The starting design was a 93-residue minibinder that laid its third and fourth helices against a largely helical target, a WXG100 family type VII secretion target from Actinoallomurus (possibly one domain of it).

Target sequence: MSDVIGGSPEQMQQLARIFGKHSQGLQALIKDLNGHTVNSDAIWKGDHATKFRASWQEAKASFDKMASALQEADRFIKSKAQSLDQWQH

Starting design: MSKLSKEEIKKEIENFRRLAREGNMEKALEALEKLVEDMGGNEIIEKLASYLRSVVESYKGSEDEFARPFFYELFQLLAKFISNALEFILEEQ

Predicted structure:
Amino acid sequence: MSDVIGGSPEQMQQLARIFGKHSQGLQALIKDLNGHTVNSDAIWKGDHATKFRASWQEAKASFDKMASALQEADRFIKSKAQSLDQWQH
Amino acid sequence: MSKLSKEEIKKEIENFRRLAREGNMEKALEALEKLVEDMGGNEIIEKLASYLRSVVESYKGSEDEFARPFFYELFQLLAKFISNALEFILEEQ
Repeated sequence: MSDVIGGSPEQMQQLARIFGKHSQGLQALIKDLNGHTVNSDAIWKGDHATKFRASWQEAKASFDKMASALQEADRFIKSKAQSLDQWQH
Repeated sequence: MSKLSKEEIKKEIENFRRLAREGNMEKALEALEKLVEDMGGNEIIEKLASYLRSVVESYKGSEDEFARPFFYELFQLLAKFISNALEFILEEQ
């Protein structure tokens, strides 16, 4: 019944920290790349610049969804670990 | 720097893209790290490669069936954007 996430409460908390770390890392990367793309609007023009910015916008949408999913997974695993710990002391 | 032609670097980008699509994360990461060197080091691509390495390491360190699909999908999203970004950088040279 709980086979979706295996291991002890301690192992689950360690996994949650990994998800949280990657969510924060991805969010920081998105912010950095988005700032770089915006700053380039004034100085990089042409067909290649337009295509890069379009590619970035598509990628950003996917990265935002993934960062949210990683954050939700972090919260979910922490909640499961707390529930399991209550039963196992 | 390197005497690699634009066409030779394009082939390296396609090799990276192919390895990533095949799910061969370690070989894809190796191919990407070689590309970073061959293209003369781009700070943004270096940051992306470093993050991709951390994702691959988390995938390898996890045997949890819940965790691996998240890291695999993240790897695929990163690899797709990186390969596209490399081509755009190459076309500007």

The binder's fourth helix presented a hydrophobic stripe, including Phe66, Phe70, Leu74, Leu77, Phe81 and Phe88. Its third helix added Ile44, Leu48 and Tyr51, along with a salt bridge from Lys47 to target Asp32. All structures and binding outcomes here were predicted by computer, and none was measured. Each variant was built on and compared with the template, the best design up to that point.

## Variant 1: F71I, L78N, F81N

Together, F71I, L78N and F81N were predicted to impair binding severely. No reliable pose emerged. Binder Phe71 had covered target Ile18 and His22, Leu78 had met target Phe63, and Phe81 had lain against target Phe52, Trp56, Ala59 and Phe63. Polar asparagines probably suited this oily surface poorly.

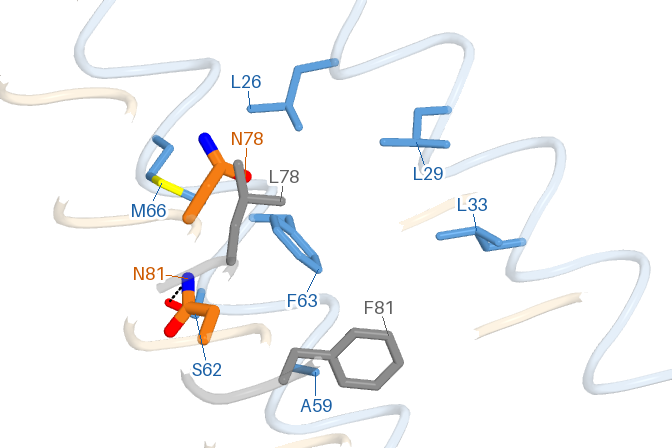
F81N and L78N near target Leu33, Ala59 and Phe63, with old side chains gray, new ones orange and target residues blue. Each close-up shows one of several predicted models, with close polar atoms joined by dashes; a bond that most other predictions lack is treated as absent in the text.

## Variant 2: N84A

N84A left predicted binding essentially unchanged, and the template stayed. Binder Asn84 had only grazed target Ser55, so there was apparently little to lose. Alanine made no lasting contact, although neighbouring Ala85 reached target Phe52.

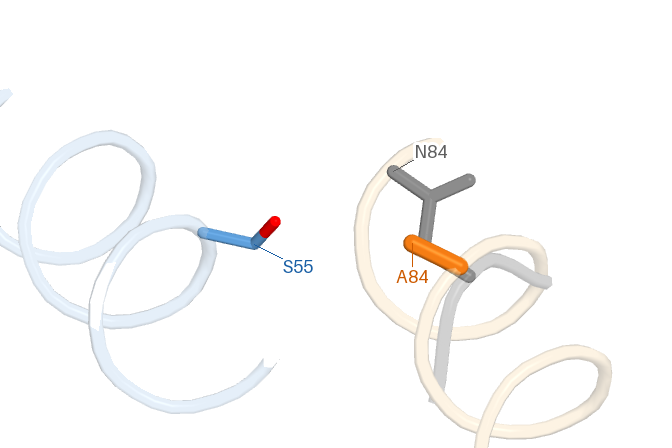
N84A beside target Ser55.

## Variant 3: F66T

On its own, F66T was predicted to impair binding. The binder's ring had spanned target Ile5, Phe19, Ala73 and Ile77, whereas threonine held none of them, probably being too short and polar for that patch.

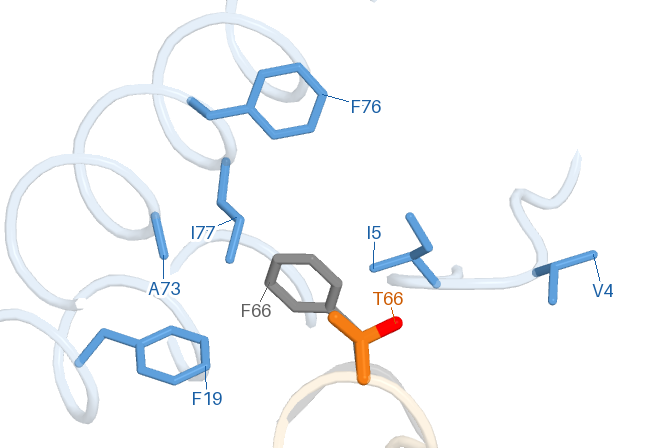
F66T with target Ile5, Phe19, Ala73 and Ile77.

## Variant 4: I44T, L48I, F81A

A large predicted loss of binding followed I44T, L48I and F81A. Binder Thr44 gained a hydrogen bond to target His36 and contact with Leu33, while Ile48 traded target Leu29 for Leu33. Ala81 kept only target Phe63. Losing the ring's other partners was a plausible cause, though not an isolated one.

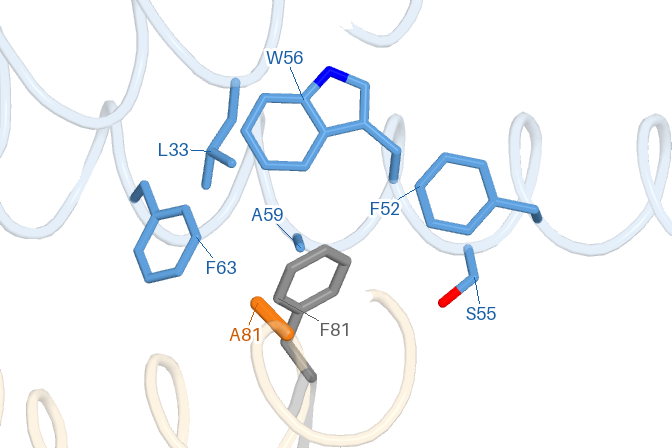
F81A among target Phe52, Trp56, Ala59 and Phe63.

## Variant 5: L48Y

The single edit L48Y was predicted to impair binding sharply. Binder Leu48 had rested on target Leu29, but with tyrosine the complex could not be placed confidently. The larger ring may not have fitted between the helices.

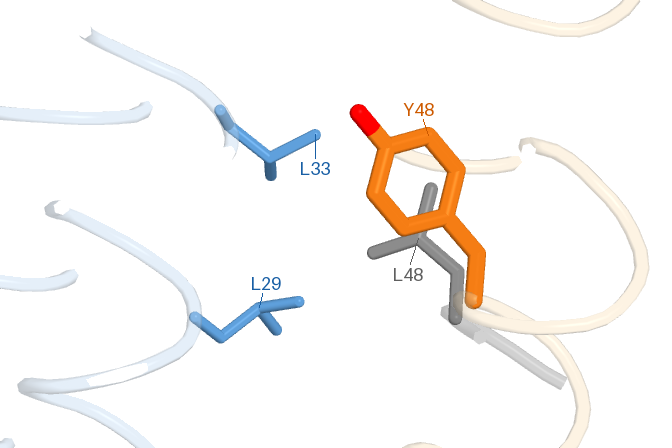
L48Y laid onto the earlier design's pose, near target Leu29 and Leu33.

## Variant 6: Y51F, F66L, F81Y

Y51F, F66L and F81Y were predicted to impair binding greatly, leaving no dependable pose. Y51F removed the hydroxyl that likely bonded to the backbone of target His22, F66L shrank a hydrophobic anchor, and F81Y brought a hydroxyl to the target's aromatic cluster. Their separate effects were unknown.

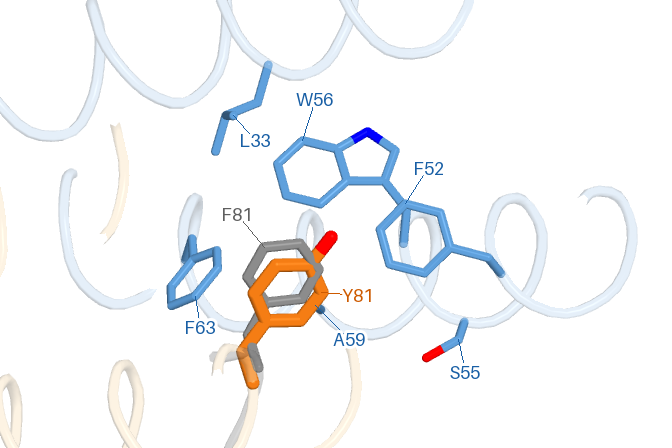
F81Y with target Phe52, Trp56 and Phe63.

## Variant 7: S58D

S58D was predicted to improve binding and became the template. Binder Ser58 had touched and hydrogen-bonded to target His22. Aspartate kept both interactions, reached target Ile18 and formed a salt bridge with target Lys21. Pairing opposite charges probably helped.

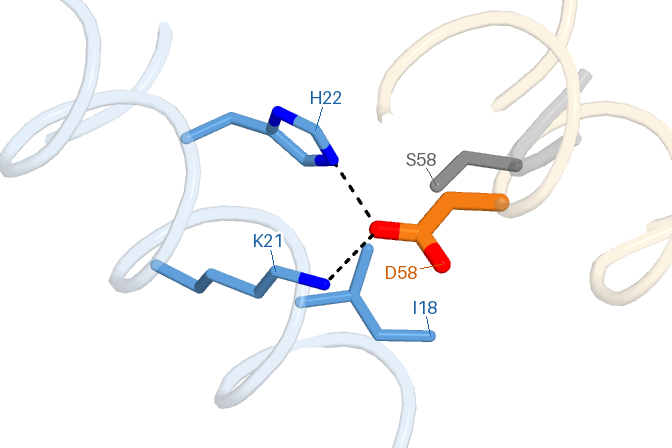
S58D beside target Ile18, Lys21 and His22.

## Variant 8: D64N, S83A

With D64N and S83A, predicted binding stayed about level, and neither edit was kept. In a binder loop, Asn64 preserved the contact with target Leu15 and added a hydrogen bond to the backbone of target Ile5. Binder position 83 had no regular partner before or after.

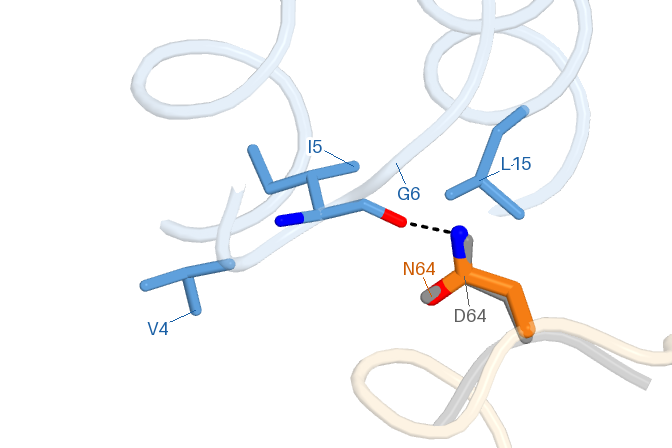
D64N near target Ile5 and Leu15.

## Variant 9: Y51I, F81W

Pairing Y51I with F81W was predicted to impair binding heavily, and no trustworthy pose was found. Binder Tyr51 had hydrogen-bonded to target His22 and the Leu26 backbone, which an isoleucine side chain could not do. Tryptophan may also have crowded the site that binder Phe81 had filled.

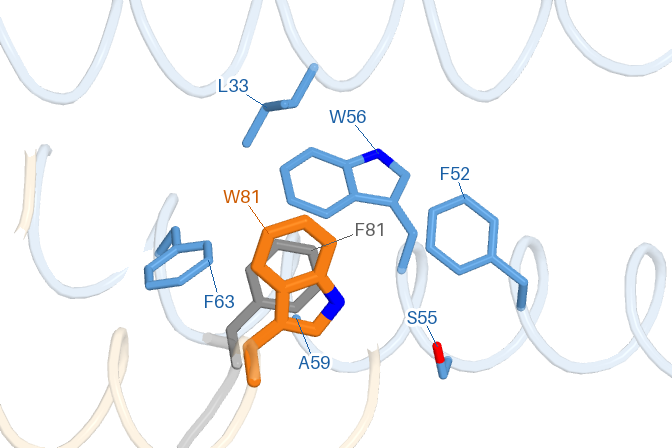
F81W with target Phe52, Trp56 and Phe63.

## Variant 10: F66A, E73D, A85W

Predicted binding fell steeply with F66A, E73D and A85W. Binder Ala66 merely brushed target Asp3 and Ile5, giving up the ring's broad hydrophobic patch, and the shorter Asp73 scarcely reached target Met66. Binder Trp85 gained packing against target Leu33 and Phe52, yet the combination still lost, consistent with the cost of removing Phe66 in variant 3.

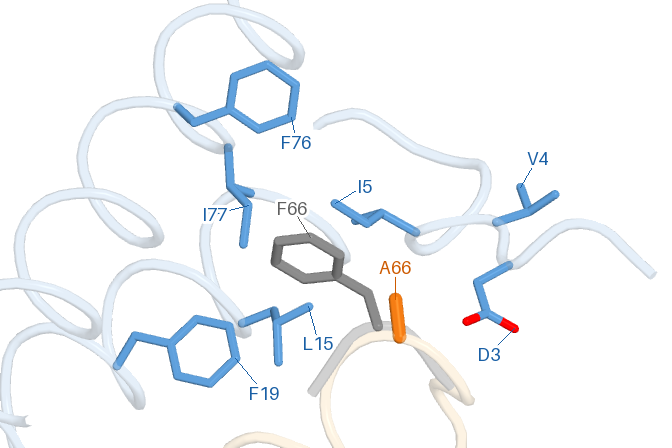
F66A near target Asp3, Ile5, Phe19 and Ile77.

## Variant 11: I9S, Y51R

I9S with Y51R was predicted to improve binding, and both entered the template. Binder position 9 made no stable target contact in either form. Arg51 retained tyrosine's hydrogen bond to target His22 and its packing on Gly25 and Leu29, but lost the backbone bonds and the Leu26 contact. Arginine offers both a long nonpolar stem and a polar tip, but these contacts did not explain the gain.

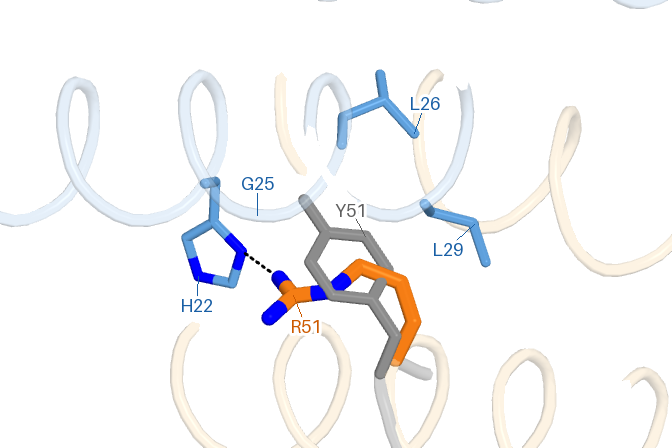
Y51R alongside target His22, Gly25, Leu26 and Leu29.

## Variant 12: L74E, L77A

L74E and L77A were together predicted to impair binding. Binder Glu74 lost target His22 and set a negative charge against Leu26 and Met66, while Ala77 lost target Ser62. The salt bridge from binder Asp58 to target Lys21 also disappeared. Thinner central packing may have loosened neighbouring contacts.

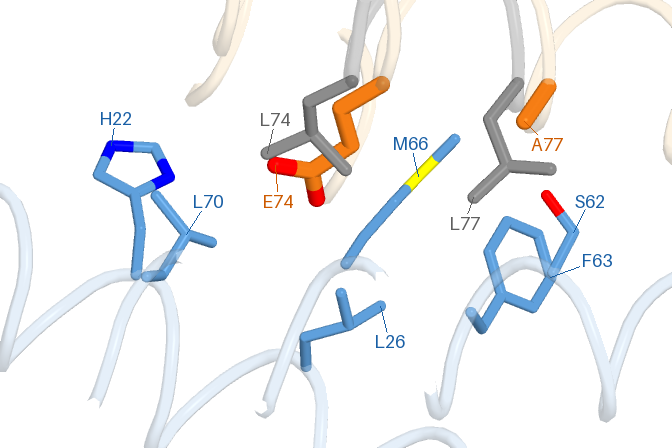
L74E and L77A facing target Leu26, Ser62, Phe63 and Met66.

## Variant 13: D64N

Alone, D64N made no appreciable difference to predicted binding and was not adopted. Binder Asn64 exchanged contact with target Leu15 for the hydrogen bond to the target's Ile5 backbone. As in variant 8, that new bond brought no net benefit.

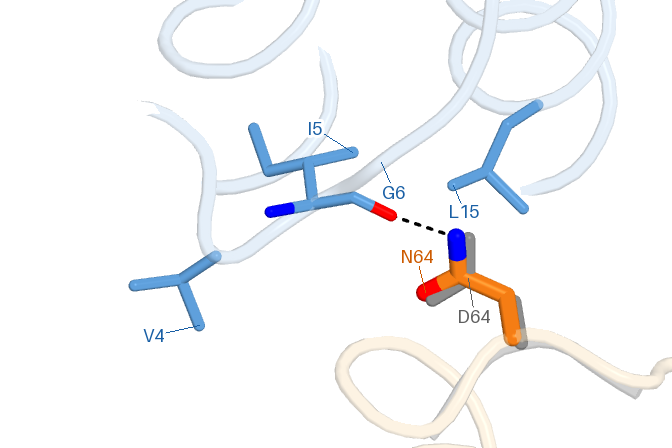
D64N beside target Val4, Ile5, Gly6 and Leu15.

## Variant 14: D64N, L74E, L77A

Combining D64N, L74E and L77A was predicted to impair binding. Binder Asn64 bonded to the target's Ile5 backbone, but Glu74 and Ala77 again lost target His22 and Ser62, respectively. Since D64N alone had been neutral, the helix pair was the likely cause.

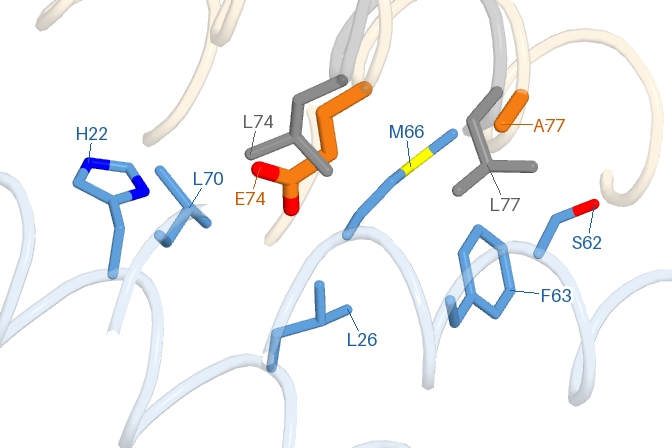
L74E and L77A with target His22, Leu26, Ser62 and Met66.

## Variant 15: K47L, D64N

K47L with D64N was predicted to impair binding drastically, and the pose became uncertain. Leucine could not replace the salt bridge between binder Lys47 and target Asp32. Given the neutrality of D64N, this lost charge pair was the leading suspect.

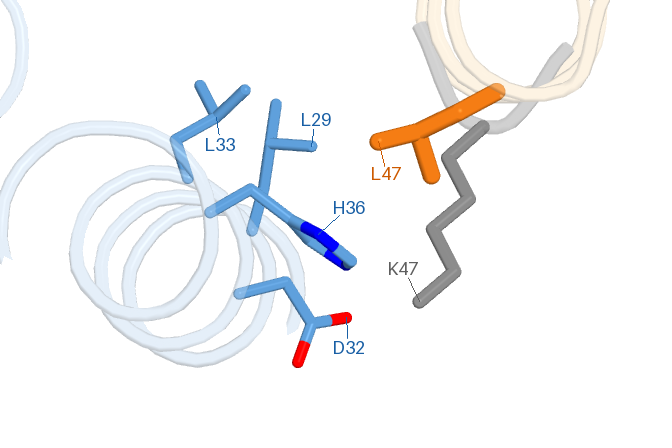
K47L laid onto the earlier design's pose, near target Asp32 and His36.

## Variant 16: S54I, E73Q, L77A

Binding was predicted to weaken with S54I, E73Q and L77A. Binder Ile54, like the serine before it, only skimmed target Lys21 and His22. Gln73 largely withdrew from target Met66, and Ala77 lost target Ser62. Every variant carrying L77A had fared worse, suggesting that leucine's bulk mattered, though the edit was never tested alone.

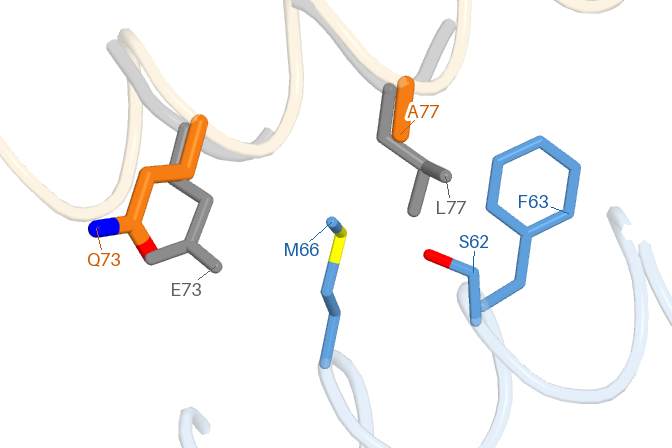
L77A and E73Q near target Ser62, Phe63 and Met66.

## Variant 17: E43R, D58E, L74K

E43R, D58E and L74K were predicted to improve binding, and all three joined the template. The pose shifted. Binder Arg43 lightly touched target His36 and Ile43, whereas Glu58 gave up all of aspartate's contacts. Binder Lys74 kept target Leu26 and exchanged His22 and Met66 for Leu29, presumably packing through its long carbon chain.

Binder Ile44 also gained a backbone hydrogen bond to target His36 and packing against Ser40 and Phe52. The new seating may have outweighed the lost salt bridge, but no single edit could be credited.

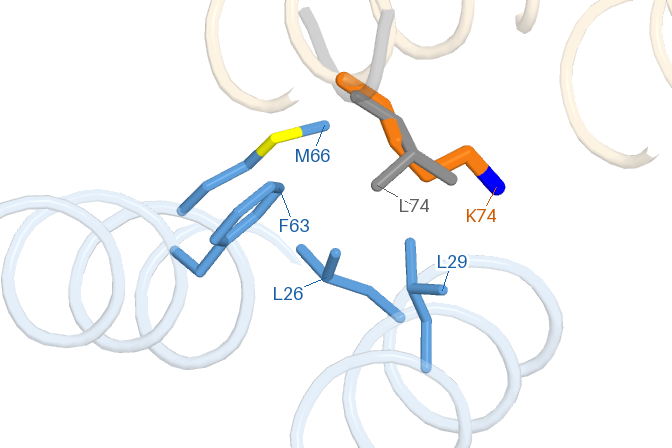
L74K near target Leu26 and Leu29, with the old binder laid onto the new pose.

## Variant 18: A67Q

A67Q was predicted to impair binding. Binder Ala67 had sat against target His22, and glutamine instead hydrogen-bonded to it and reached target Ile18. Farther along, binder Ile44 lost its bond to target His36, and Leu48 lost contact with that histidine. The longer side chain may have nudged the binder out of position.

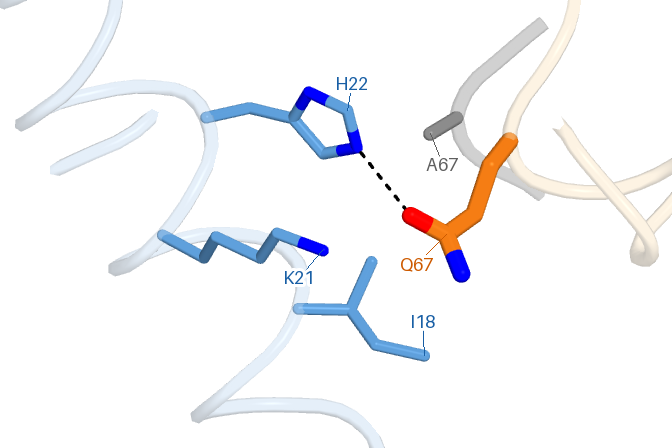
A67Q with target Ile18, Lys21 and His22.

## The resulting design

Variant 17 was the best overall, with a confidently modelled interface and far better predicted binding than the start. It carried I9S, E43R, Y51R, S58E and L74K.

Final design: MSKLSKEESKKEIENFRRLAREGNMEKALEALEKLVEDMGGNRIIEKLASRLRSVVEEYKGSEDEFARPFFYEKFQLLAKFISNALEFILEEQ

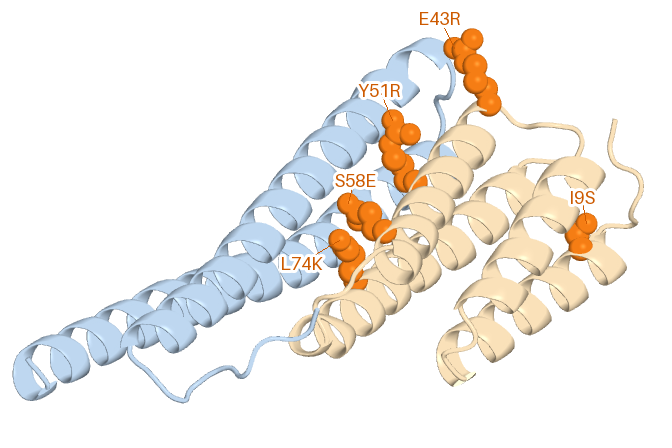
The whole final complex, with the target pale blue, the binder pale orange and side chains that differ from the start as orange spheres.

The predictions favored a mostly hydrophobic fourth helix. In the final pose, binder Phe66 met target Leu15, Phe70 met target Phe19, His22 and Leu70, and Leu77 met target Ser62 and Phe63. Binder Phe81 and Phe88 flanked target Phe52. Position 66 appeared to need a large nonpolar side chain, and every replacement of Phe81 fared far worse, though always alongside other edits.

On the third helix, the predictions favored aliphatic Ile44 and Leu48 near target His36, and positive charge near target Asp32, whose salt bridge passed from binder Lys47 to Arg51. Binder position 58 benefited from aspartate only as long as the pose let it reach the target, and position 74 accepted lysine in the shifted pose. The changes to avoid were a bulky ring at binder position 48, a longer side chain at 67, loss of the charge at 47, and trimming of the hydrophobic anchors. An added hydrogen bond was not enough by itself to improve predicted binding.